# Nanobody designs against PTS sugar transporter subunit IIA

The target was PTS sugar transporter subunit IIA from Coriobacteriales.

Target sequence: MHSGMSDFITADHVFLHNPATTQEEVMEFIAREAVSLGYATDAPLLVQALNTREAEGSTGMVSGIAIPHAKSSAVQKPLVMVLRFTHPIDWETMDKQPVTCAIALLIPDSSAGEPYLRLLSKLAVALMSSDFCEVLLTSDDAEKIADTIDERL

Starting nanobody, numbered sequentially along the chain: QVQLVESGGGMVQPGGSLRLSCAASGFTYTDYEDSWVRRAPGKGPEWVSTIRAKTGTTSYAESVEGRFTISRDNAKNTLYLQMNSLKPEDTALYYCAKLTEGDDGGPYFYWGQGTQVTVSS

Here is the predicted structure of the unmutated complex.
């Protein structure tokens, strides 16, 4: 049944019309907002974790979507965020298209691995649905976006 | 530096078979899941199949179940997709993807560059 990690995405985690223009600005926004929302305590450390993960292999997927993700001691509670950008972001992706939407997944160091591995697996599969991606890329309703993600987790 | 390289694609007649391979190198983390994903011309990506590293449990998209078989060779660090009874609608660029476990900075998700499969008469 639908339990576990789906409770960490709400409308307050959806940031439409985001003005970032570079991947660096995206990572900085993710970290700053994770702290502002009360999910993390050290934005510079979280930026470092996101950049370190990205250096191991790009998190850019298809259809203009990326899934930047990191496990870090800076994260106190698991968090999913959605960012939709007003400008395409240069980012290495599977289909060579720039990124217009990011789904960020932040995981505490102390968390047992299986639930968060399953969450990332489900999210990656959801990104293979055109209906799912259409909601992320086109909806102006933050609650609809959050609910659409929550339904797949 | 990690790398996934797909191979085994090509042209084949309807009803034919192909076996895709995905060689993984540079990975120091424990594998959690390996998957195949495909992207048909003019369409979005479609999940095809997943194998869970610890249990060997497999799952398949309804459109390929009974025709495709995912498997791993752990000694060679290689993922396979055996594709039988191929149909024109199986024509796509096929990517492998790997989800790894790790205490530091993970879980991590990676994919390759893809290998083309074309099914036509």
């Amino acid at each position: 049944m639908h339990s576990g990690m789906s409770d960490f995405i709400t409308a307050d985690h959806v940031f439409l019309h985001n003005p970032a223009t570079t991947q660096e600005e995206v990572m900085e926004f993710i970290a700053r907002e994770a702290v502002s929302l009360g999910y993390a305590t050290d934005a510079p450390l979280l930026v470092q974790a996101l950049n370190t993960r990205e250096a191991e292999g790009s998190t850019g997927m298809v259809s203009g979507i990326a899934i930047p993700h990191a496990k870090s001691s800076a994260v106190q509670k698991p968090l999913v965020m959605v960012l939709r950008f007003t400008h395409p972001i240069d980012w290495e992706t599977m289909d060579k298209q720039p990124v217009t939407c990011a789904i960020a997944l932040l995981i505490p160091d102390s968390s047992a691995g299986e639930p968060y591995l399953r969450l990332l697996s489900k999210l990656a599969v959801a990104l293979m649905s055109s209906d799912f991606c259409e909601v992320l890329l086109t909806s102006d309703d933050a609650e609809k976006i959050a609910d659409t993600i929550d339904e797949r987790l | 530096q990690v790398q996934l390289v797909e191979s085994g694609g090509g042209m084949v007649q309807p009803g034919g078979s192909l076996r895709l391979s995905c060689a993984a190198s540079g990975f120091t983390y424990t594998d959690y899941e390996d998957s195949w994903v495909r992207r048909a011309p003019g369409k979005g990506p479609e999940w095809v199949s997943t194998i869970r590293a610890k249990t060997g449990t497999t799952s398949y998209a309804e459109s390929v179940e009974g025709r495709f078989t995912i498997s791993r060779d752990n000694a060679k660090n290689t993922l396979y997709l055996q594709m039988n009874s191929l149909k024109p609608e199986d024509t796509a660029l096929y990517y492998c993807a790997k989800l790894t476990e790790g205490d530091d900075g993970g879980p991590y998700f990676y994919w390759g560059q893809g290998t083309q499969v074309t099914v036509s008469s």

Nothing here was measured experimentally; all structures and effects on binding were predicted by computation.

## Design 1: p.Tyr108Phe

With p.Tyr108Phe in CDR3, the design came out far behind the starting nanobody, the first reference, in the prediction. Tyr108 had rested against the target's Arg53, whereas the variant could not be placed reliably on the target. Only a hydroxyl was removed, which suggested that the ring's polar tip mattered, although no hydrogen bond to the target accounted for this.

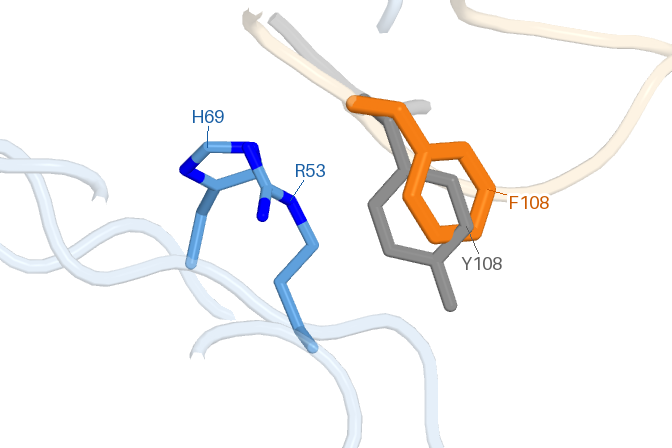
The p.Tyr108Phe variant laid onto the earlier pose, with the old side chain gray, the new one orange, and target Arg53 and His69 blue. Throughout, dashed lines are the polar contacts of just the one model drawn; some don't hold up in repeat predictions, and the text doesn't count them.

## Design 2: p.Tyr32Leu

The CDR1 change p.Tyr32Leu fell far behind the reference in the prediction. Tyr32 had hydrogen-bonded to target Glu114 and lain against both that residue and Leu117, on a helix. Leucine offered neither a hydroxyl nor a flat ring, a plausible reason why no convincing complex emerged.

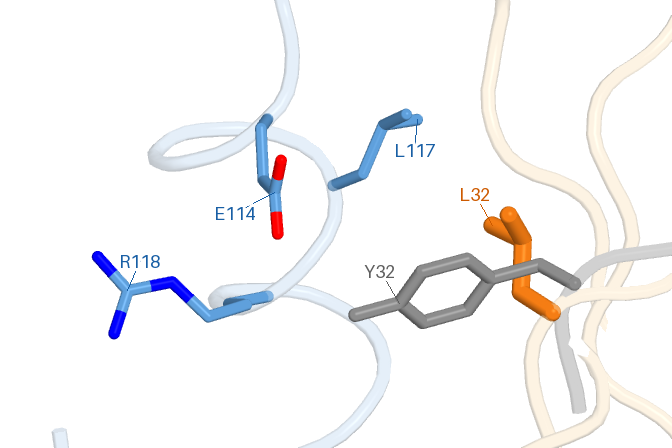
The p.Tyr32Leu change beside target Glu114, Leu117 and Arg118.

## Design 3: p.Gly105Ala

The prediction put p.Gly105Ala, in CDR3, about level with the reference, and the change was not kept. Alanine, like glycine, only grazed target Lys71. Nearby, a contact with target Glu56 passed from the binder's Tyr110 to Tyr108. There seemed to be room for a methyl group but little for it to do.

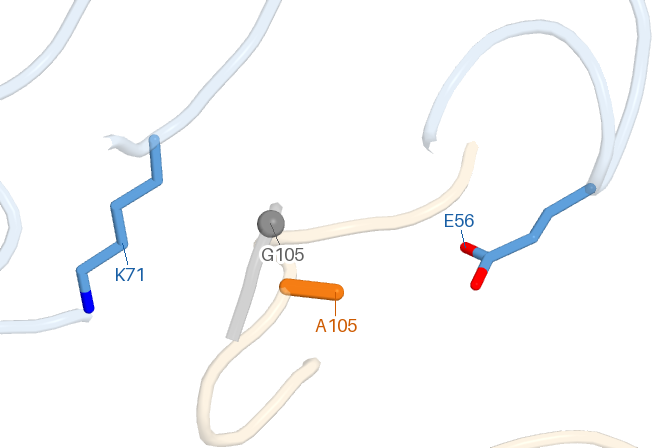
The p.Gly105Ala change with target Glu56 and Lys71.

## Design 4: p.Tyr32Ile

Back in CDR1, p.Tyr32Ile came out far behind in the prediction, with no dependable binding mode. Like leucine, isoleucine could not reproduce the tyrosine's hydrogen bond to target Glu114. Hydrophobic bulk beside target Leu117 was apparently insufficient, though neither replacement separated the value of the ring from that of the hydroxyl.

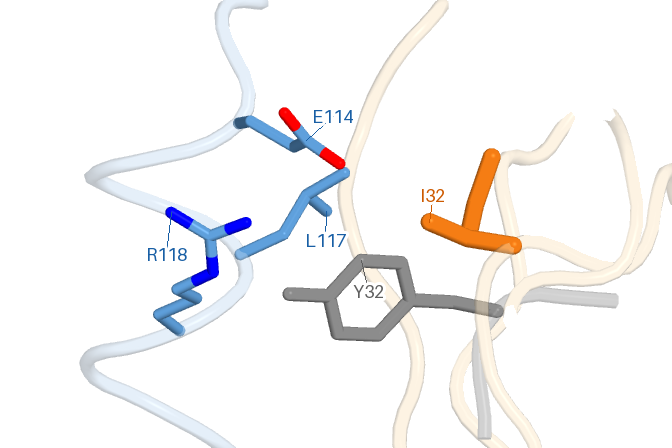
Target Glu114, Leu117 and Arg118 around p.Tyr32Ile.

## Design 5: p.Leu99Trp

The design carrying p.Leu99Trp in CDR3 finished behind the reference in the prediction. Leu99 had sat against the target's helical residues Leu117, Leu120 and Ser121; with tryptophan, the nanobody's position became uncertain. A helix has little freedom to move aside, so the large indole may not have fitted.

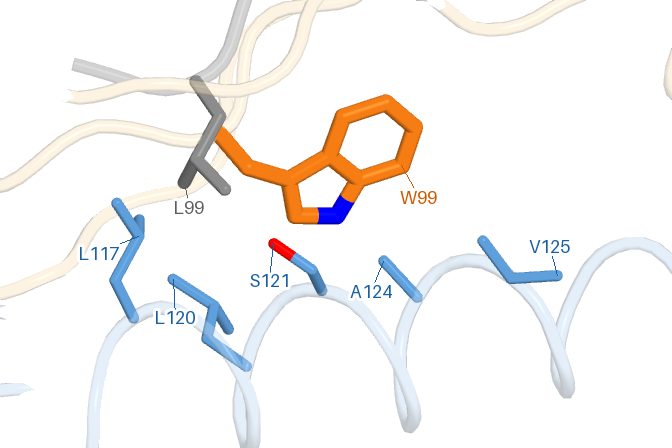
The p.Leu99Trp change facing target Leu117, Leu120, Ser121, Ala124 and Val125.

## Design 6: p.Glu33Tyr

In CDR1, p.Glu33Tyr came out behind in the prediction. Glu33 had formed a hydrogen bond with target Ser121, and the variant gave no trustworthy complex. Tyrosine can hydrogen-bond too, but its long, rigid ring perhaps could not put an oxygen where the flexible glutamate had.

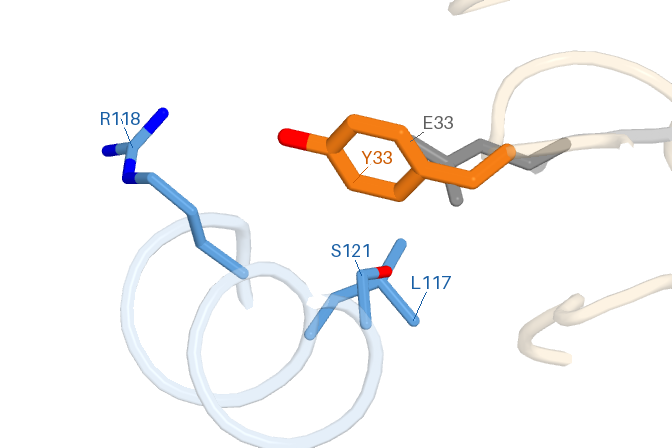
The p.Glu33Tyr change near target Leu117, Arg118 and Ser121.

## Design 7: p.Gly102Ser

The CDR3 change p.Gly102Ser left the prediction essentially unchanged, so the starting nanobody remained the reference. Gly102 had just brushed target Lys71, and serine found no lasting partner on the target. The binder's Tyr110 again lost its contact with target Glu56, which appeared to cost little.

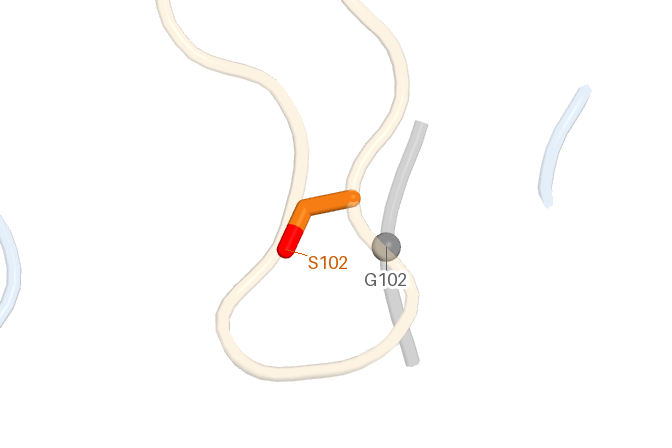
The p.Gly102Ser change, with no target residue close enough to be drawn.

## Design 8: p.Pro107Gly

With p.Pro107Gly in CDR3, the design came out ahead in the prediction and became the reference. Pro107 had made a backbone hydrogen bond to target His69 and nestled against the target's Ile107, Tyr116, Leu117 and Leu120. Glycine kept only the hydrogen bond, so these contacts did not explain the gain. Release from proline's ring may have let the loop settle more comfortably.

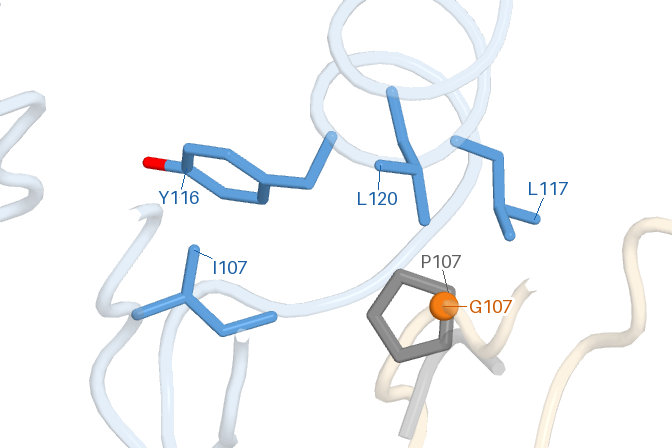
The p.Pro107Gly change among target Ile107, Tyr116, Leu117 and Leu120.

## Design 9: p.Tyr32Leu

Repeated with Gly107 in place, p.Tyr32Leu landed far behind the new reference in the prediction. Tyr32 had still supplied its hydrogen bond to target Glu114 and its contacts with Glu114 and Leu117, and leucine again left the complex poorly defined. The altered CDR3 evidently did not compensate for losing this CDR1 tyrosine.

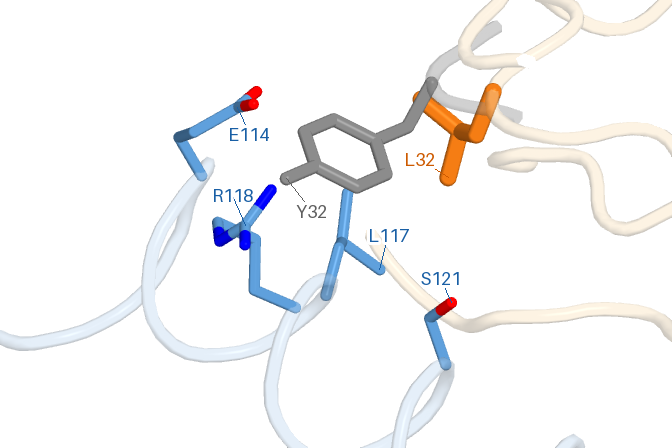
The p.Tyr32Leu change with target Glu114, Leu117, Arg118 and Ser121.

## Design 10: p.Gly107Arg

The prediction placed p.Gly107Arg far behind the reference. Gly107 had held target His69 through its backbone, while the arginine variant had no reliable placement. The surface that proline had touched was largely hydrophobic, and was probably a cramped, unfavorable setting for a long, charged side chain.

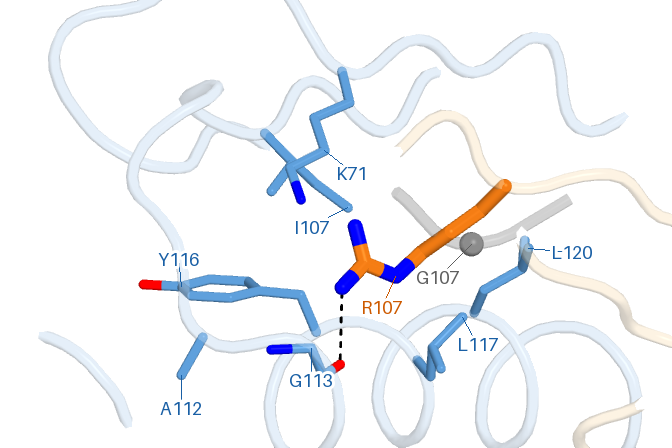
Target Lys71, Ile107, Tyr116, Leu117 and Leu120 around p.Gly107Arg.

## Design 11: p.Glu101Leu

Elsewhere in CDR3, p.Glu101Leu came out behind in the prediction. Leucine retained the glutamate's contact with target Leu117 and also reached Gly113, but the salt bridge between the binder's CDR2 residue Arg52 and target Glu114 disappeared. Losing that charge pair may have outweighed the extra local packing.

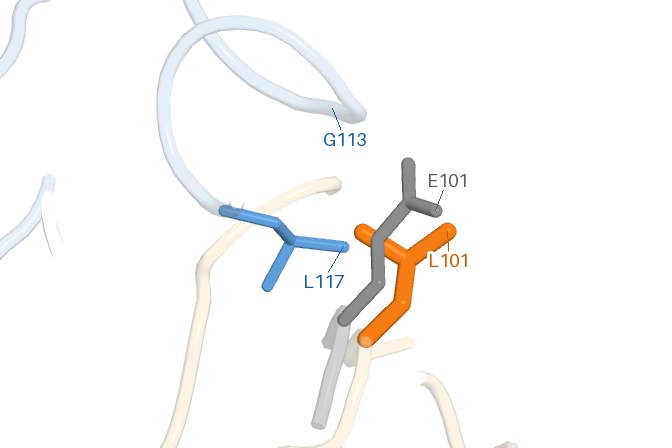
The p.Glu101Leu change beside target Gly113 and Leu117.

## Design 12: p.Phe109Gly

The CDR3 change p.Phe109Gly put the design far behind in the prediction. In the reference, Phe109 had lain against target Met61 and Ala124, with backbone hydrogen bonds to target Arg53 and His69. No credible complex formed with glycine, which presumably left that hydrophobic patch uncovered and may also have loosened the backbone.

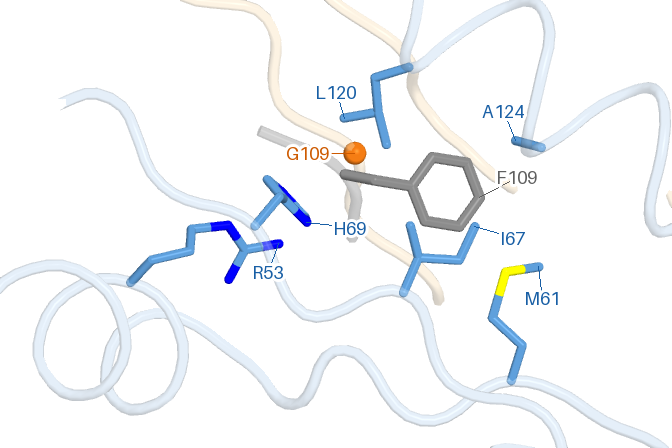
The p.Phe109Gly change with target Arg53, Met61, Ile67, His69, Leu120 and Ala124.

## Design 13: p.Gly106Leu

With p.Gly106Leu in CDR3, the design came out far ahead in the prediction and became the reference, now carrying Leu106 and Gly107. Gly106 had only skimmed the target's Lys71, Ile107 and Leu117. Leucine settled against target Arg53 and the strand residues Ala70 and Lys71, although the binder's Trp111 lost a contact with target Thr93. Arginine and lysine have long aliphatic stems beneath their charged tips, and together with alanine these probably gave leucine a useful nonpolar surface.

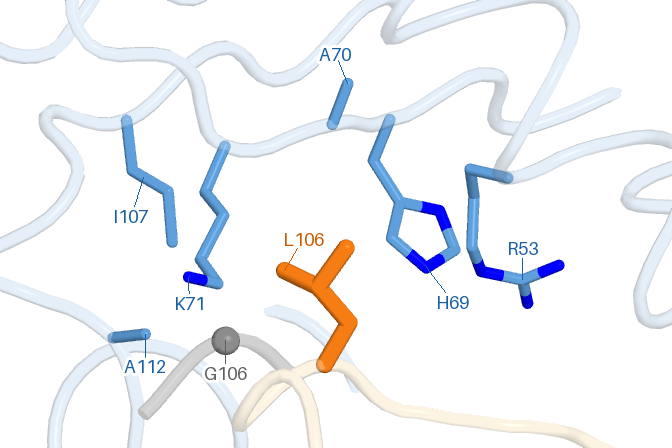
The p.Gly106Leu change with target Arg53, His69, Ala70, Lys71, Ile107 and Ala112.

## Design 14: p.Asp104Tyr

Against this reference, p.Asp104Tyr in CDR3 ended far behind in the prediction. Asp104 had made only glancing contact with target Lys71, yet the variant could not be positioned with any certainty. So slight a contact did not explain the result. Aspartate may have shaped the loop or offered a helpful negative charge, or tyrosine may simply have been too bulky.

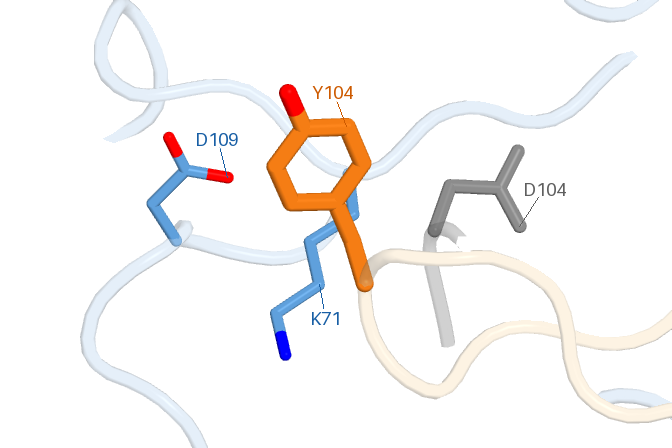
The p.Asp104Tyr change near target Lys71 and Asp109.

## Design 15: p.Phe109Ile

The design with p.Phe109Ile came out roughly even with the reference in the prediction, and phenylalanine stayed. Phe109 had touched target Met61, Leu120 and Ala124; isoleucine kept Met61 and Leu120. Taken with the glycine result on the earlier reference, this suggested that the position needed hydrophobic bulk more than an aromatic ring.

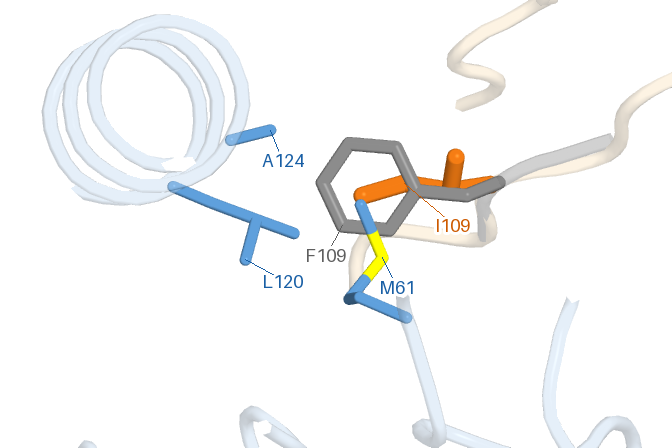
The p.Phe109Ile change facing target Met61, Leu120 and Ala124.

## The final design: p.Gly106Leu + p.Pro107Gly

The best design was design 13, p.Gly106Leu + p.Pro107Gly, which came out far ahead of the starting nanobody in the prediction and had a confidently modelled interface.

Final sequence: QVQLVESGGGMVQPGGSLRLSCAASGFTYTDYEDSWVRRAPGKGPEWVSTIRAKTGTTSYAESVEGRFTISRDNAKNTLYLQMNSLKPEDTALYYCAKLTEGDDGLGYFYWGQGTQVTVSS

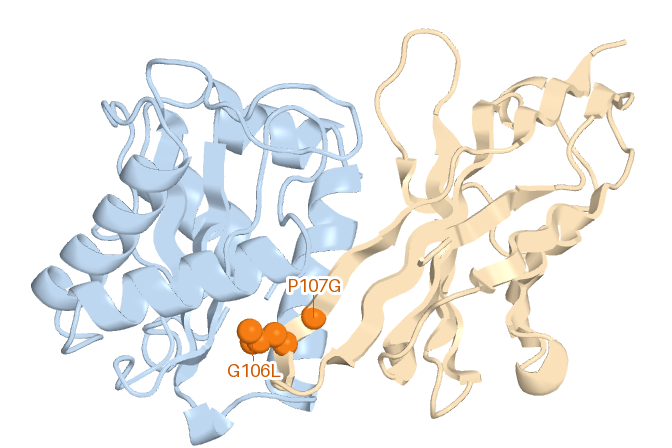
The whole final complex, with the target pale blue, the binder pale orange and p.Gly106Leu + p.Pro107Gly as orange spheres.

## What the predictions favored against this target

In the binder's CDR3, the predictions favored leucine at 106, against target Arg53, Ala70 and Lys71, followed by glycine at 107, whose backbone hydrogen-bonded to target Arg53 and His69 in the final model. They preferred tyrosine at 108, beside target Arg53 and Glu56, and a sizeable hydrophobic residue at 109, either phenylalanine or isoleucine, over target Met61 and Leu120.

Along the target's helical stretch from Glu114 to Ser121, they favored the binder's Tyr32 and Glu33 as hydrogen-bond partners, leucine over tryptophan at 99, and Glu101, with which the Arg52 salt bridge survived. The framework residues Val37, Pro45, Trp47, Tyr95 and Trp111 covered the target's hydrophobic Val62, Met94, Val125 and Met128, but were never varied.

The predictions argued against aliphatic replacements for Tyr32, removal of the Tyr108 hydroxyl or the Phe109 side chain, leucine at 101, arginine at 107, and large aromatics at 33, 99 or 104. Small side chains added at 102 and 105 made little predicted difference.